The target was a HigA2-like helix-turn-helix domain-containing protein from Enterobacterales.

Target sequence: MTIQIQTFDSVWDAIGDTVEQAENMKIRAQLMRVLTDFIVRKELSQAEAARTLGITQPRVSELVHGKIHLFSIDKLISMMATAGIHIANIEVTEGVVA

Starting nanobody, numbered sequentially along the chain: QVQLVESGGALVQPGGSLRLSCAASGFPLNAIAMRWYRQAPGKEREWVAGIYLFDGATSYEDSVEGRFTISRDDARNTVYLQMNSLKPEDTAVYYCTKLDWDDSSGELETYWGQGTQVTVSS

Computed backbone of the complex, before any changes:
């Protein structure tokens, strides 16, 4: 029996890919919550929300149910802009490297 | 038929703690969001806390942040509100709500429980 040793490029490569996916998903989730809150505050029907966000009615359902993998950050920002929602501030933190 | 049943309201002294429960009956806990509201006598209902179910993100009204914690137990179809460091101004009827999307009508629907009384007094 031959055991093939699988070499990862490095621990940092694996962690980096995981961190990048996690950060992207966190941002998408946050933008989707912003849009869902907007729909709720404005008491929009599905049809009204679709028109306001520039998307189809099935896409509104996907949005409010958190189907995160069906939306890109670019698309979510476009939907926000169409609705007149503007990002006022972006706060970031920096990890500490010893 | 959608029903939400709050429980856990009681009389408690200032500085005390209380845990409210909201059990959903007749359906799984698959709402878009679950929220707590409260209404003191002679005042309008006010939002207290909320949790989005797809990612578990929570949010709180400023006066309760740091004192109240919303959480959920999907296995029991139950949402909780842990209330710590209670003050007399927290005295109110507390309502659990479920925000649903009705695919057939294309409408957002809010279902309300009957409420549970919380009284904070010496």
């Amino acid at each position: 029996m031959t055991i093939q040793i699988q070499t990862f490029d490095s621990v940092w490569d694996a962690i980096g890919d995981t961190v990048e996916q996690a950060e992207n998903m966190k941002i998408r989730a946050q933008l989707m919550r912003v849009l869902t809150d907007f729909i709720v505050r404005k008491e929009l029907s599905q049809a009204e929300a679709a028109r306001t966000l520039g998307i189809t009615q099935p896409r509104v359902s996907e949005l409010v149910h958190g189907k995160i993998h069906l939306f890109s950050i670019d698309k979510l920002i476009s939907m926000m802009a169409t609705a007149g929602i503007h990002i006022a501030n972006i706060e970031v933190t920096e990890g500490v490297v010893a | 038929q959608v029903q939400l049943v709050e429980s856990g309201g009681a009389l408690v002294q200032p500085g005390g703690s209380l845990r409210l429960s909201c059990a959903a009956s007749g359906f799984p806990l698959n709402a878009i969001a679950m929220r707590w509201y409260r209404q003191a006598p002679g005042k309008e209902r006010e939002w207290v806390a909320g949790i989005y179910l797809f990612d578990g993100a929570t949010s709180y009204e400023d006066s309760v942040e740091g004192r109240f914690t919303i959480s959920r137990d999907d296995a029991r179809n139950t949402v909780y509100l842990q209330m710590n460091s209670l003050k007399p101004e927290d005295t109110a009827v507390y309502y659990c709500t479920k925000l649903d999307w009705d695919d057939s009508s294309g409408e957002l629907e809010t279902y309300w429980g009957q409420g549970t009384q919380v009284t904070v007094s010496s």

All structures and binding outcomes described here were computed, and none was measured.

The first candidate carried E107K in the binder's CDR3, where Glu107 only grazed target Ser45. With this mutation, predicted binding improved greatly, and the candidate became the working design. Lys107 also only grazed Ser45, but other contacts shifted. Binder Trp101 exchanged target His65 for Ile39 and hydrogen-bonded to the target's Leu44 backbone, binder Phe54 reached target Met32, and binder Leu108 left target Ile39. The direct contact did not explain the gain, which may have come from removing a negative charge.

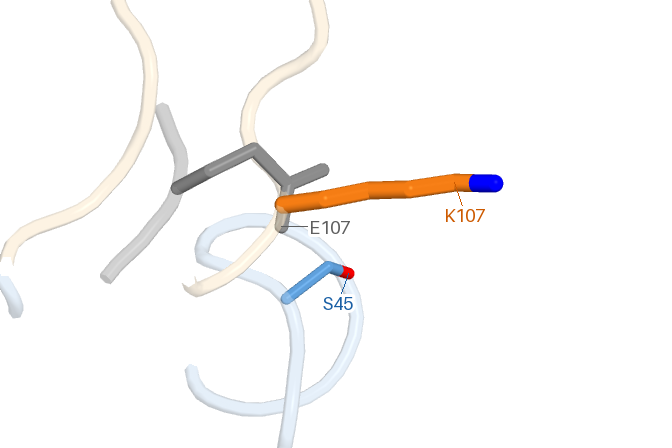
E107K beside target Ser45, with the old side chain in gray, the new one in orange and the target in blue. In every panel, a dashed line is a polar contact in that particular model; the text follows the consensus of the predictions, so the two can differ.

L99Y enlarged a CDR3 leucine that rested against Val40 on a target helix. Were the binder to take on this mutation, the expected result would be a large loss of binding. The complex could not be modelled with confidence, so any explanation was tentative, but an aromatic ring may have been too bulky for the site.

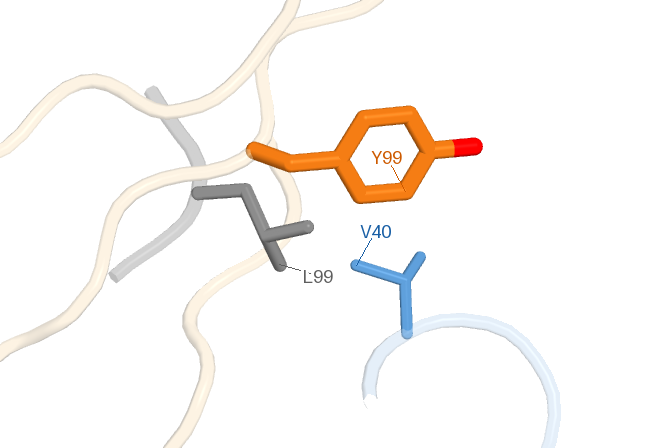
L99Y shown with target Val40.

In CDR2, F54Y added a hydroxyl to a ring that lay against target Met32, Arg33, His65 and Gly66. The sequence containing it was predicted to bind far more loosely. Tyr54 traded target His65 for Thr36 and formed a hydrogen bond to the Arg33 backbone. In this setting, the bond perhaps failed to repay the cost of withdrawing a hydroxyl from water.

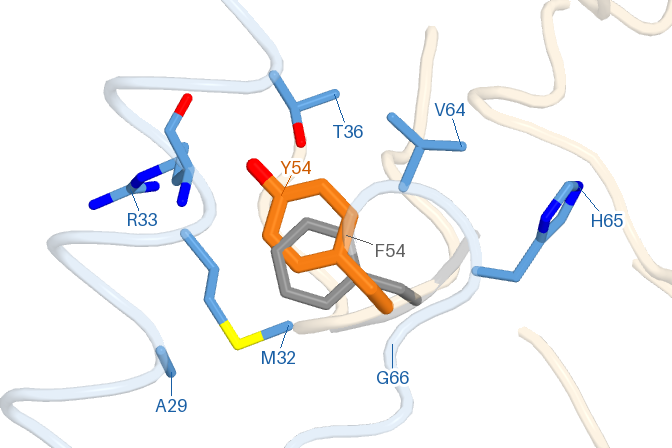
F54Y among target Met32, Arg33, Thr36, His65 and Gly66.

The next candidate, A57G, removed the CDR2 methyl group that sat against target Arg33. The mutation severely compromised predicted affinity. Gly57 scarcely reached the arginine, suggesting that this small packing contact mattered, although the added flexibility of glycine could also have contributed.

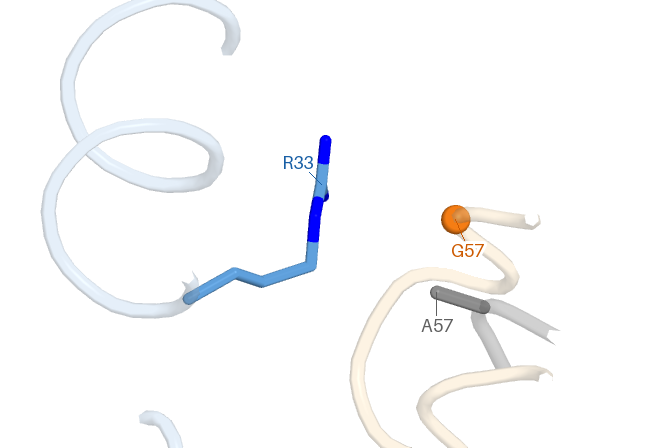
A57G next to target Arg33.

Y52R replaced a CDR2 tyrosine that covered target Arg33, Thr36 and Asp37 and hydrogen-bonded to the aspartate. Its computed effect on binding was strongly unfavorable. Arg52 formed a salt bridge with Asp37 but also pressed against the positively charged Arg33. Binder Ala57 lost its contact with that arginine, while binder Asn30 and Phe54 gained target His65 and Ala29, respectively. Repulsion between the arginines plausibly outweighed the salt bridge.

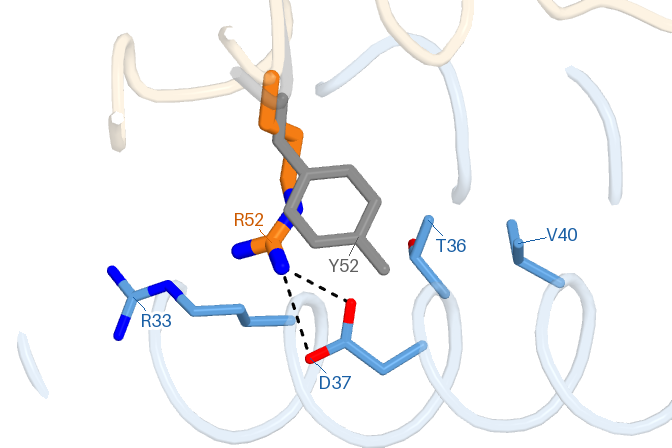
Y52R facing target Arg33, Thr36, Asp37 and Val40.

L99W placed tryptophan where the binder's leucine met target Val40. With this mutation, modelled binding suffered badly. As with tyrosine, no reliable bound arrangement emerged, consistent with a site that accommodated an aliphatic side chain better than a large, rigid ring.

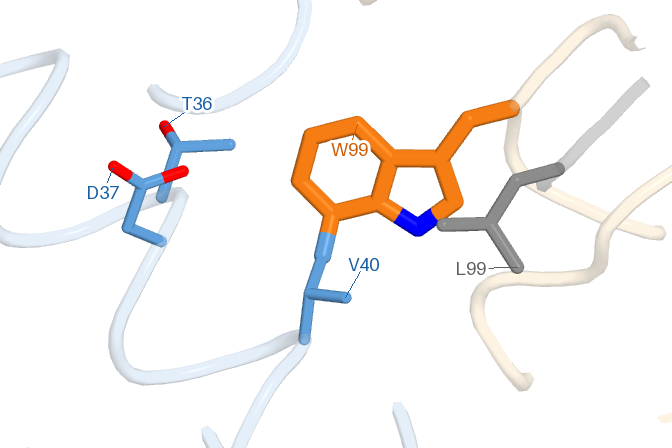
L99W near target Thr36, Asp37 and Val40.

Further along CDR3, W101T replaced a tryptophan that contacted target Ile39, Ser45, Gln46, Val60 and Val64 and hydrogen-bonded to the Leu44 backbone. Adopting it would, by prediction, bring a large loss of binding. The candidate could not be placed confidently on the target. Threonine was probably too small to span this surface between the target's helices.

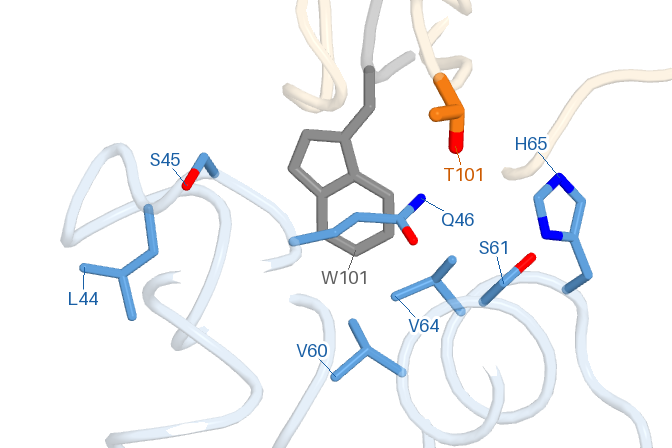
W101T with target Leu44, Ser45, Gln46, Val60 and Val64.

K107R exchanged one positive side chain for another where binder Lys107 brushed target Ser45. The resulting sequence bound more loosely in the prediction. Arg107 packed more fully against Ser45, so the contacts did not account for the decline. Positive charge alone was apparently not what this position required.

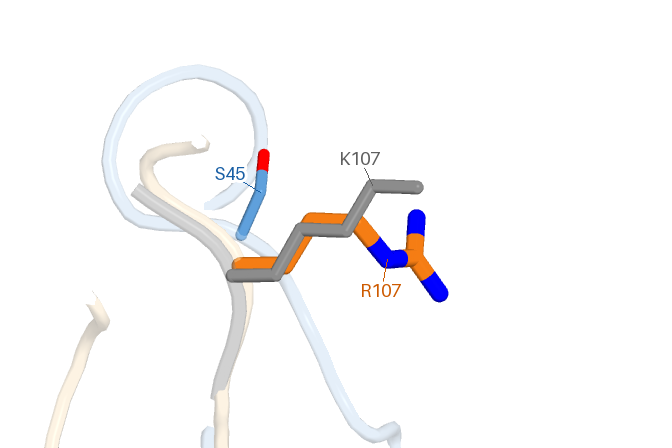
K107R beside target Ser45.

Y52F removed the hydroxyl from binder Tyr52, which lay over target Arg33, Thr36 and Asp37 and hydrogen-bonded to the last. The mutation compromised computed affinity. Phe52 retained the same packing partners but lacked the hydrogen bond, which pointed to that bond as a useful part of the tyrosine's contribution.

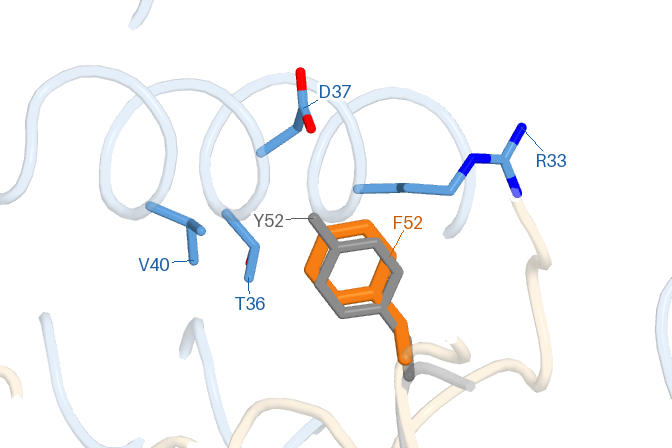
Y52F against target Arg33, Thr36, Asp37 and Val40.

Y52W put a larger ring in place of the same tyrosine, with its packing along the target helix and its bond to Asp37. The predicted effect on binding was unfavorable. Trp52 touched target Thr36, Asp37 and Val40, having left Arg33, and made no hydrogen bond. The indole nitrogen can donate such a bond, but it was presumably in no position to stand in for the hydroxyl.

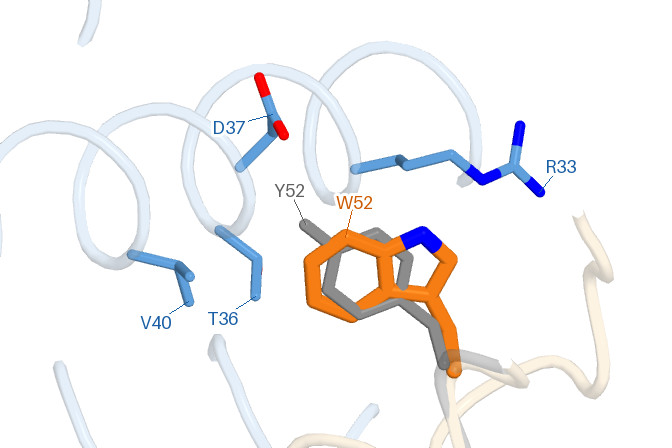
Y52W alongside target Arg33, Thr36, Asp37 and Val40.

D55F substituted a hydrophobic ring for the CDR2 aspartate that formed a salt bridge with target Arg33. Here predicted binding improved, and the mutation joined E107K in the working design. Phe55 settled against target Met32, Arg33, Thr36, Val64 and Gly66, while the neighboring binder Phe54 gave up Met32, Arg33 and Gly66. Covering this patch, possibly including the nonpolar stem of the arginine, appeared to be worth more than pairing with its charge.

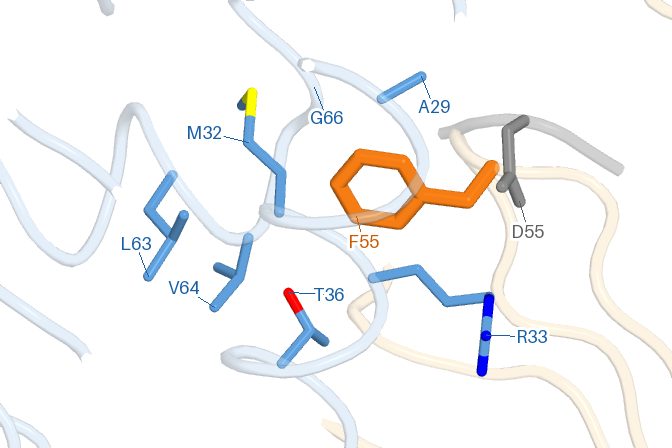
D55F among target Met32, Arg33, Thr36, Val64 and Gly66.

F54Y was then tested in this new background, where binder Phe54 touched only target His65. Were the binder to take it on, essentially no change in binding would be expected, and Phe54 was retained. Tyr54 contacted target His65 and Gly66, and binder Phe55 lost target Val64. With position 54 displaced from the patch around target Met32, the hydroxyl probably had more freedom, which would explain why the same mutation had been costly before.

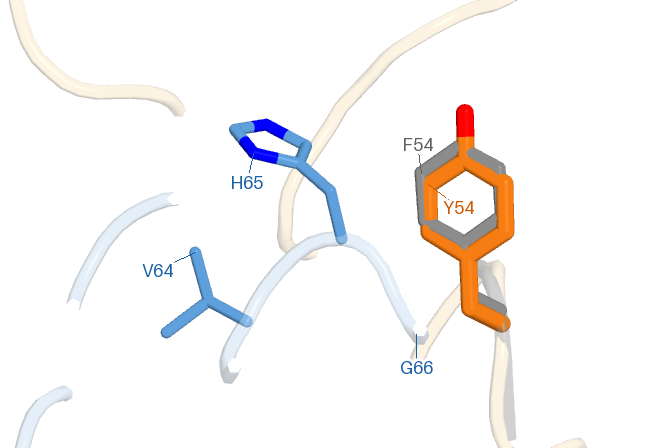
F54Y near target Val64, His65 and Gly66.

W101R introduced a charge in place of the binder tryptophan that spanned target Ile39, Ser45, Gln46, Val60 and Val64 and bonded to the Leu44 backbone. This sequence was computed to bind much more loosely. No dependable model of the complex was obtained, but a flexible, charged side chain was likely a poor partner for the target's isoleucine and valines.

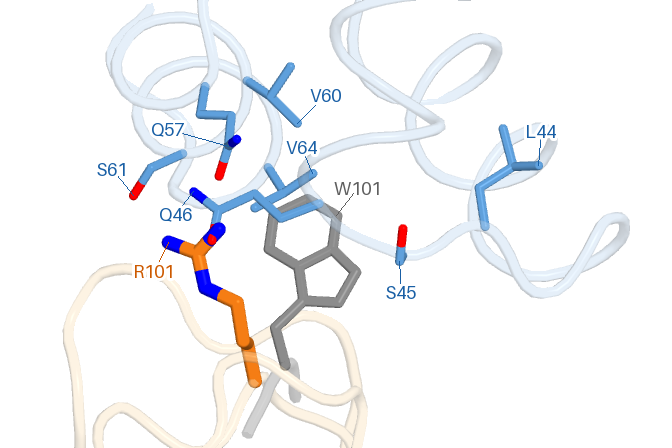
W101R laid onto the earlier design's pose, with target Leu44, Ser45, Gln46, Val60 and Val64.

F55M replaced the binder ring lying on target Met32, Arg33, Thr36, Val64 and Gly66 with a flexible hydrophobic chain. The mutation sharply reduced modelled affinity. Met55 reached only target Ala29, and binder Phe54 returned to target Met32 and Gly66. Hydrophobicity alone thus seemed insufficient, and the patch probably favored the broad, flat shape of phenylalanine.

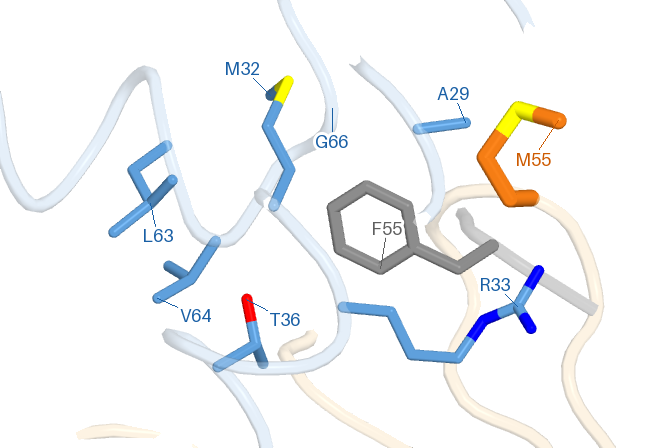
F55M with target Ala29, Met32, Arg33, Thr36, Val64 and Gly66.

In CDR1, I32V shortened by one carbon the isoleucine that leaned on target Val64. When its effect on binding was computed, the verdict was strongly unfavorable. Val32 still touched Val64, so the contacts left the size of the loss unexplained. The smaller side chain may have filled the space less completely.

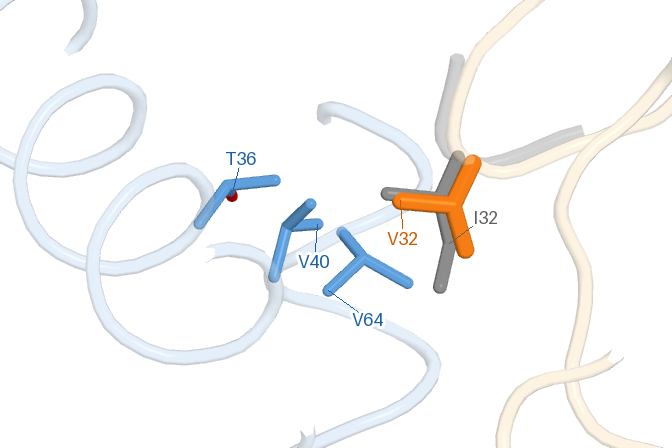
I32V facing target Thr36, Val40 and Val64.

W101F put a smaller aromatic ring where binder Trp101 met target Ile39, Ser45, Gln46, Val60 and Val64 and bonded to the Leu44 backbone. In this case predicted binding improved, and the mutation was carried forward with E107K and D55F. Phe101 gave up Ile39 and the hydrogen bond but kept the other partners. Binder Asp100 replaced binder Asn30 in hydrogen-bonding to target His65, and binder Phe55 lost target Val64. The compact ring may have preserved the essential packing while letting CDR3 settle more favorably.

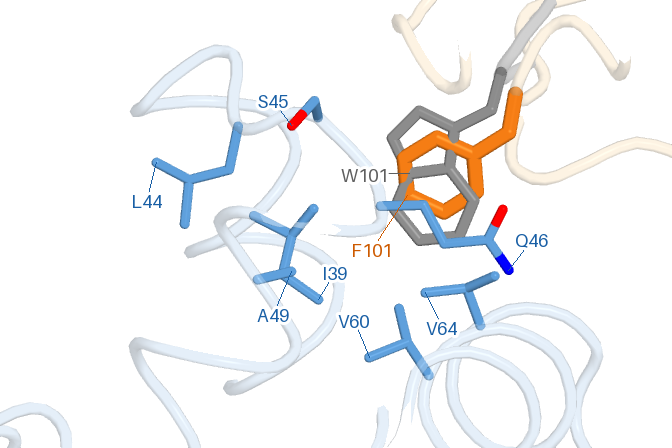
W101F among target Ile39, Leu44, Ser45, Gln46, Val60 and Val64.

I32M placed a longer, unbranched side chain where binder Ile32 contacted target Val64. If the binder adopted it, the predicted result would be a loss of binding. The methionine kept the contact with Val64, which again left the outcome unexplained. Taken with the valine result, this suggested that both the volume and the branched shape of isoleucine mattered.

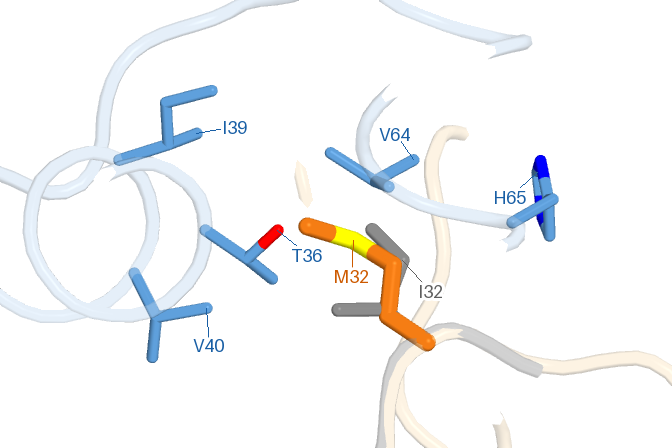
I32M near target Thr36, Ile39, Val40, Val64 and His65.

A57Y greatly enlarged the binder alanine that rested on target Arg33. The sequence containing it was predicted to bind about as tightly as the working design, which kept Ala57. Tyr57 lay against the same arginine and found no new partner. The position seemed to need a side chain able to reach Arg33, with little to gain from further bulk.

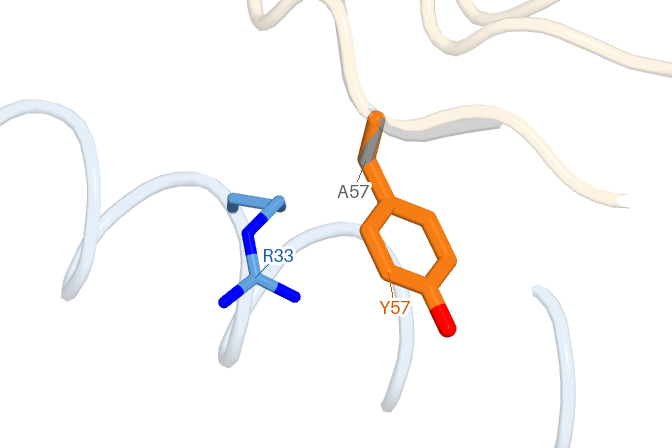
A57Y next to target Arg33.

K107Q removed the charge from the binder lysine that skimmed target Ser45. The mutation left predicted affinity essentially intact, and Lys107 was retained. Gln107 made similarly marginal contact with Ser45. That a neutral residue served about as well supported the inference that E107K had helped mainly by eliminating the glutamate.

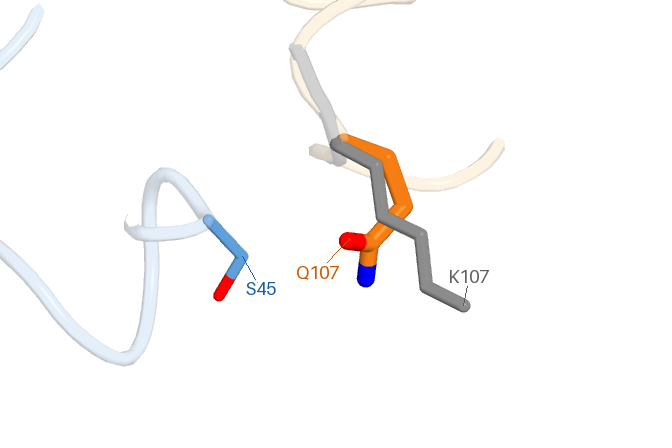
K107Q beside target Ser45.

The best design overall was E107K/D55F/W101F. It was predicted to bind far better than the starting nanobody, and its interface was modelled with confidence.

Final sequence: QVQLVESGGALVQPGGSLRLSCAASGFPLNAIAMRWYRQAPGKEREWVAGIYLFFGATSYEDSVEGRFTISRDDARNTVYLQMNSLKPEDTAVYYCTKLDFDDSSGKLETYWGQGTQVTVSS

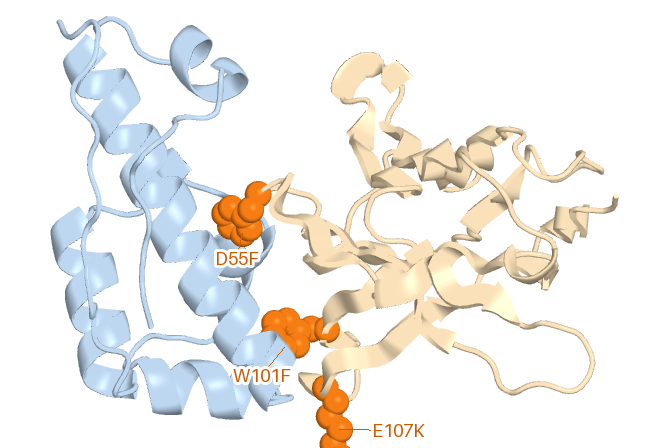
The final complex, with the target in pale blue, the binder in pale orange and the side chains that differ from the start as orange spheres.

Taken together, the predictions favored a binder that presented well-fitted aromatic and aliphatic side chains to the target's helices and adjoining loops. In CDR2, they favored phenylalanine at position 55, covering target Met32, Arg33, Thr36 and Gly66, and tyrosine at position 52, lying on target Thr36, Asp37 and Val40 with a hydrogen bond to the aspartate. In CDR3, position 101 called for an aromatic ring, preferably phenylalanine, against target Ser45, Gln46, Val60 and Val64. Binder Ile32 and Leu99, on target Val64 and Val40 respectively, were preferred to every replacement tried. Hydrogen bonds from binder Asp100 to target His65 and between the backbones of binder Gly106 and target Gln46 also featured in the modelled interface, as did binder Leu108 against target Glu43, though these positions were not varied.

The predictions were more permissive at binder position 57, which accepted alanine or tyrosine, at 107, which accepted lysine or glutamine, and at 54, which tolerated tyrosine once Phe55 was present. They disfavored glutamate and arginine at 107, large rings at 99, threonine or arginine at 101, methionine at 55, glycine at 57, and a positive charge at 52, where it sat beside target Arg33.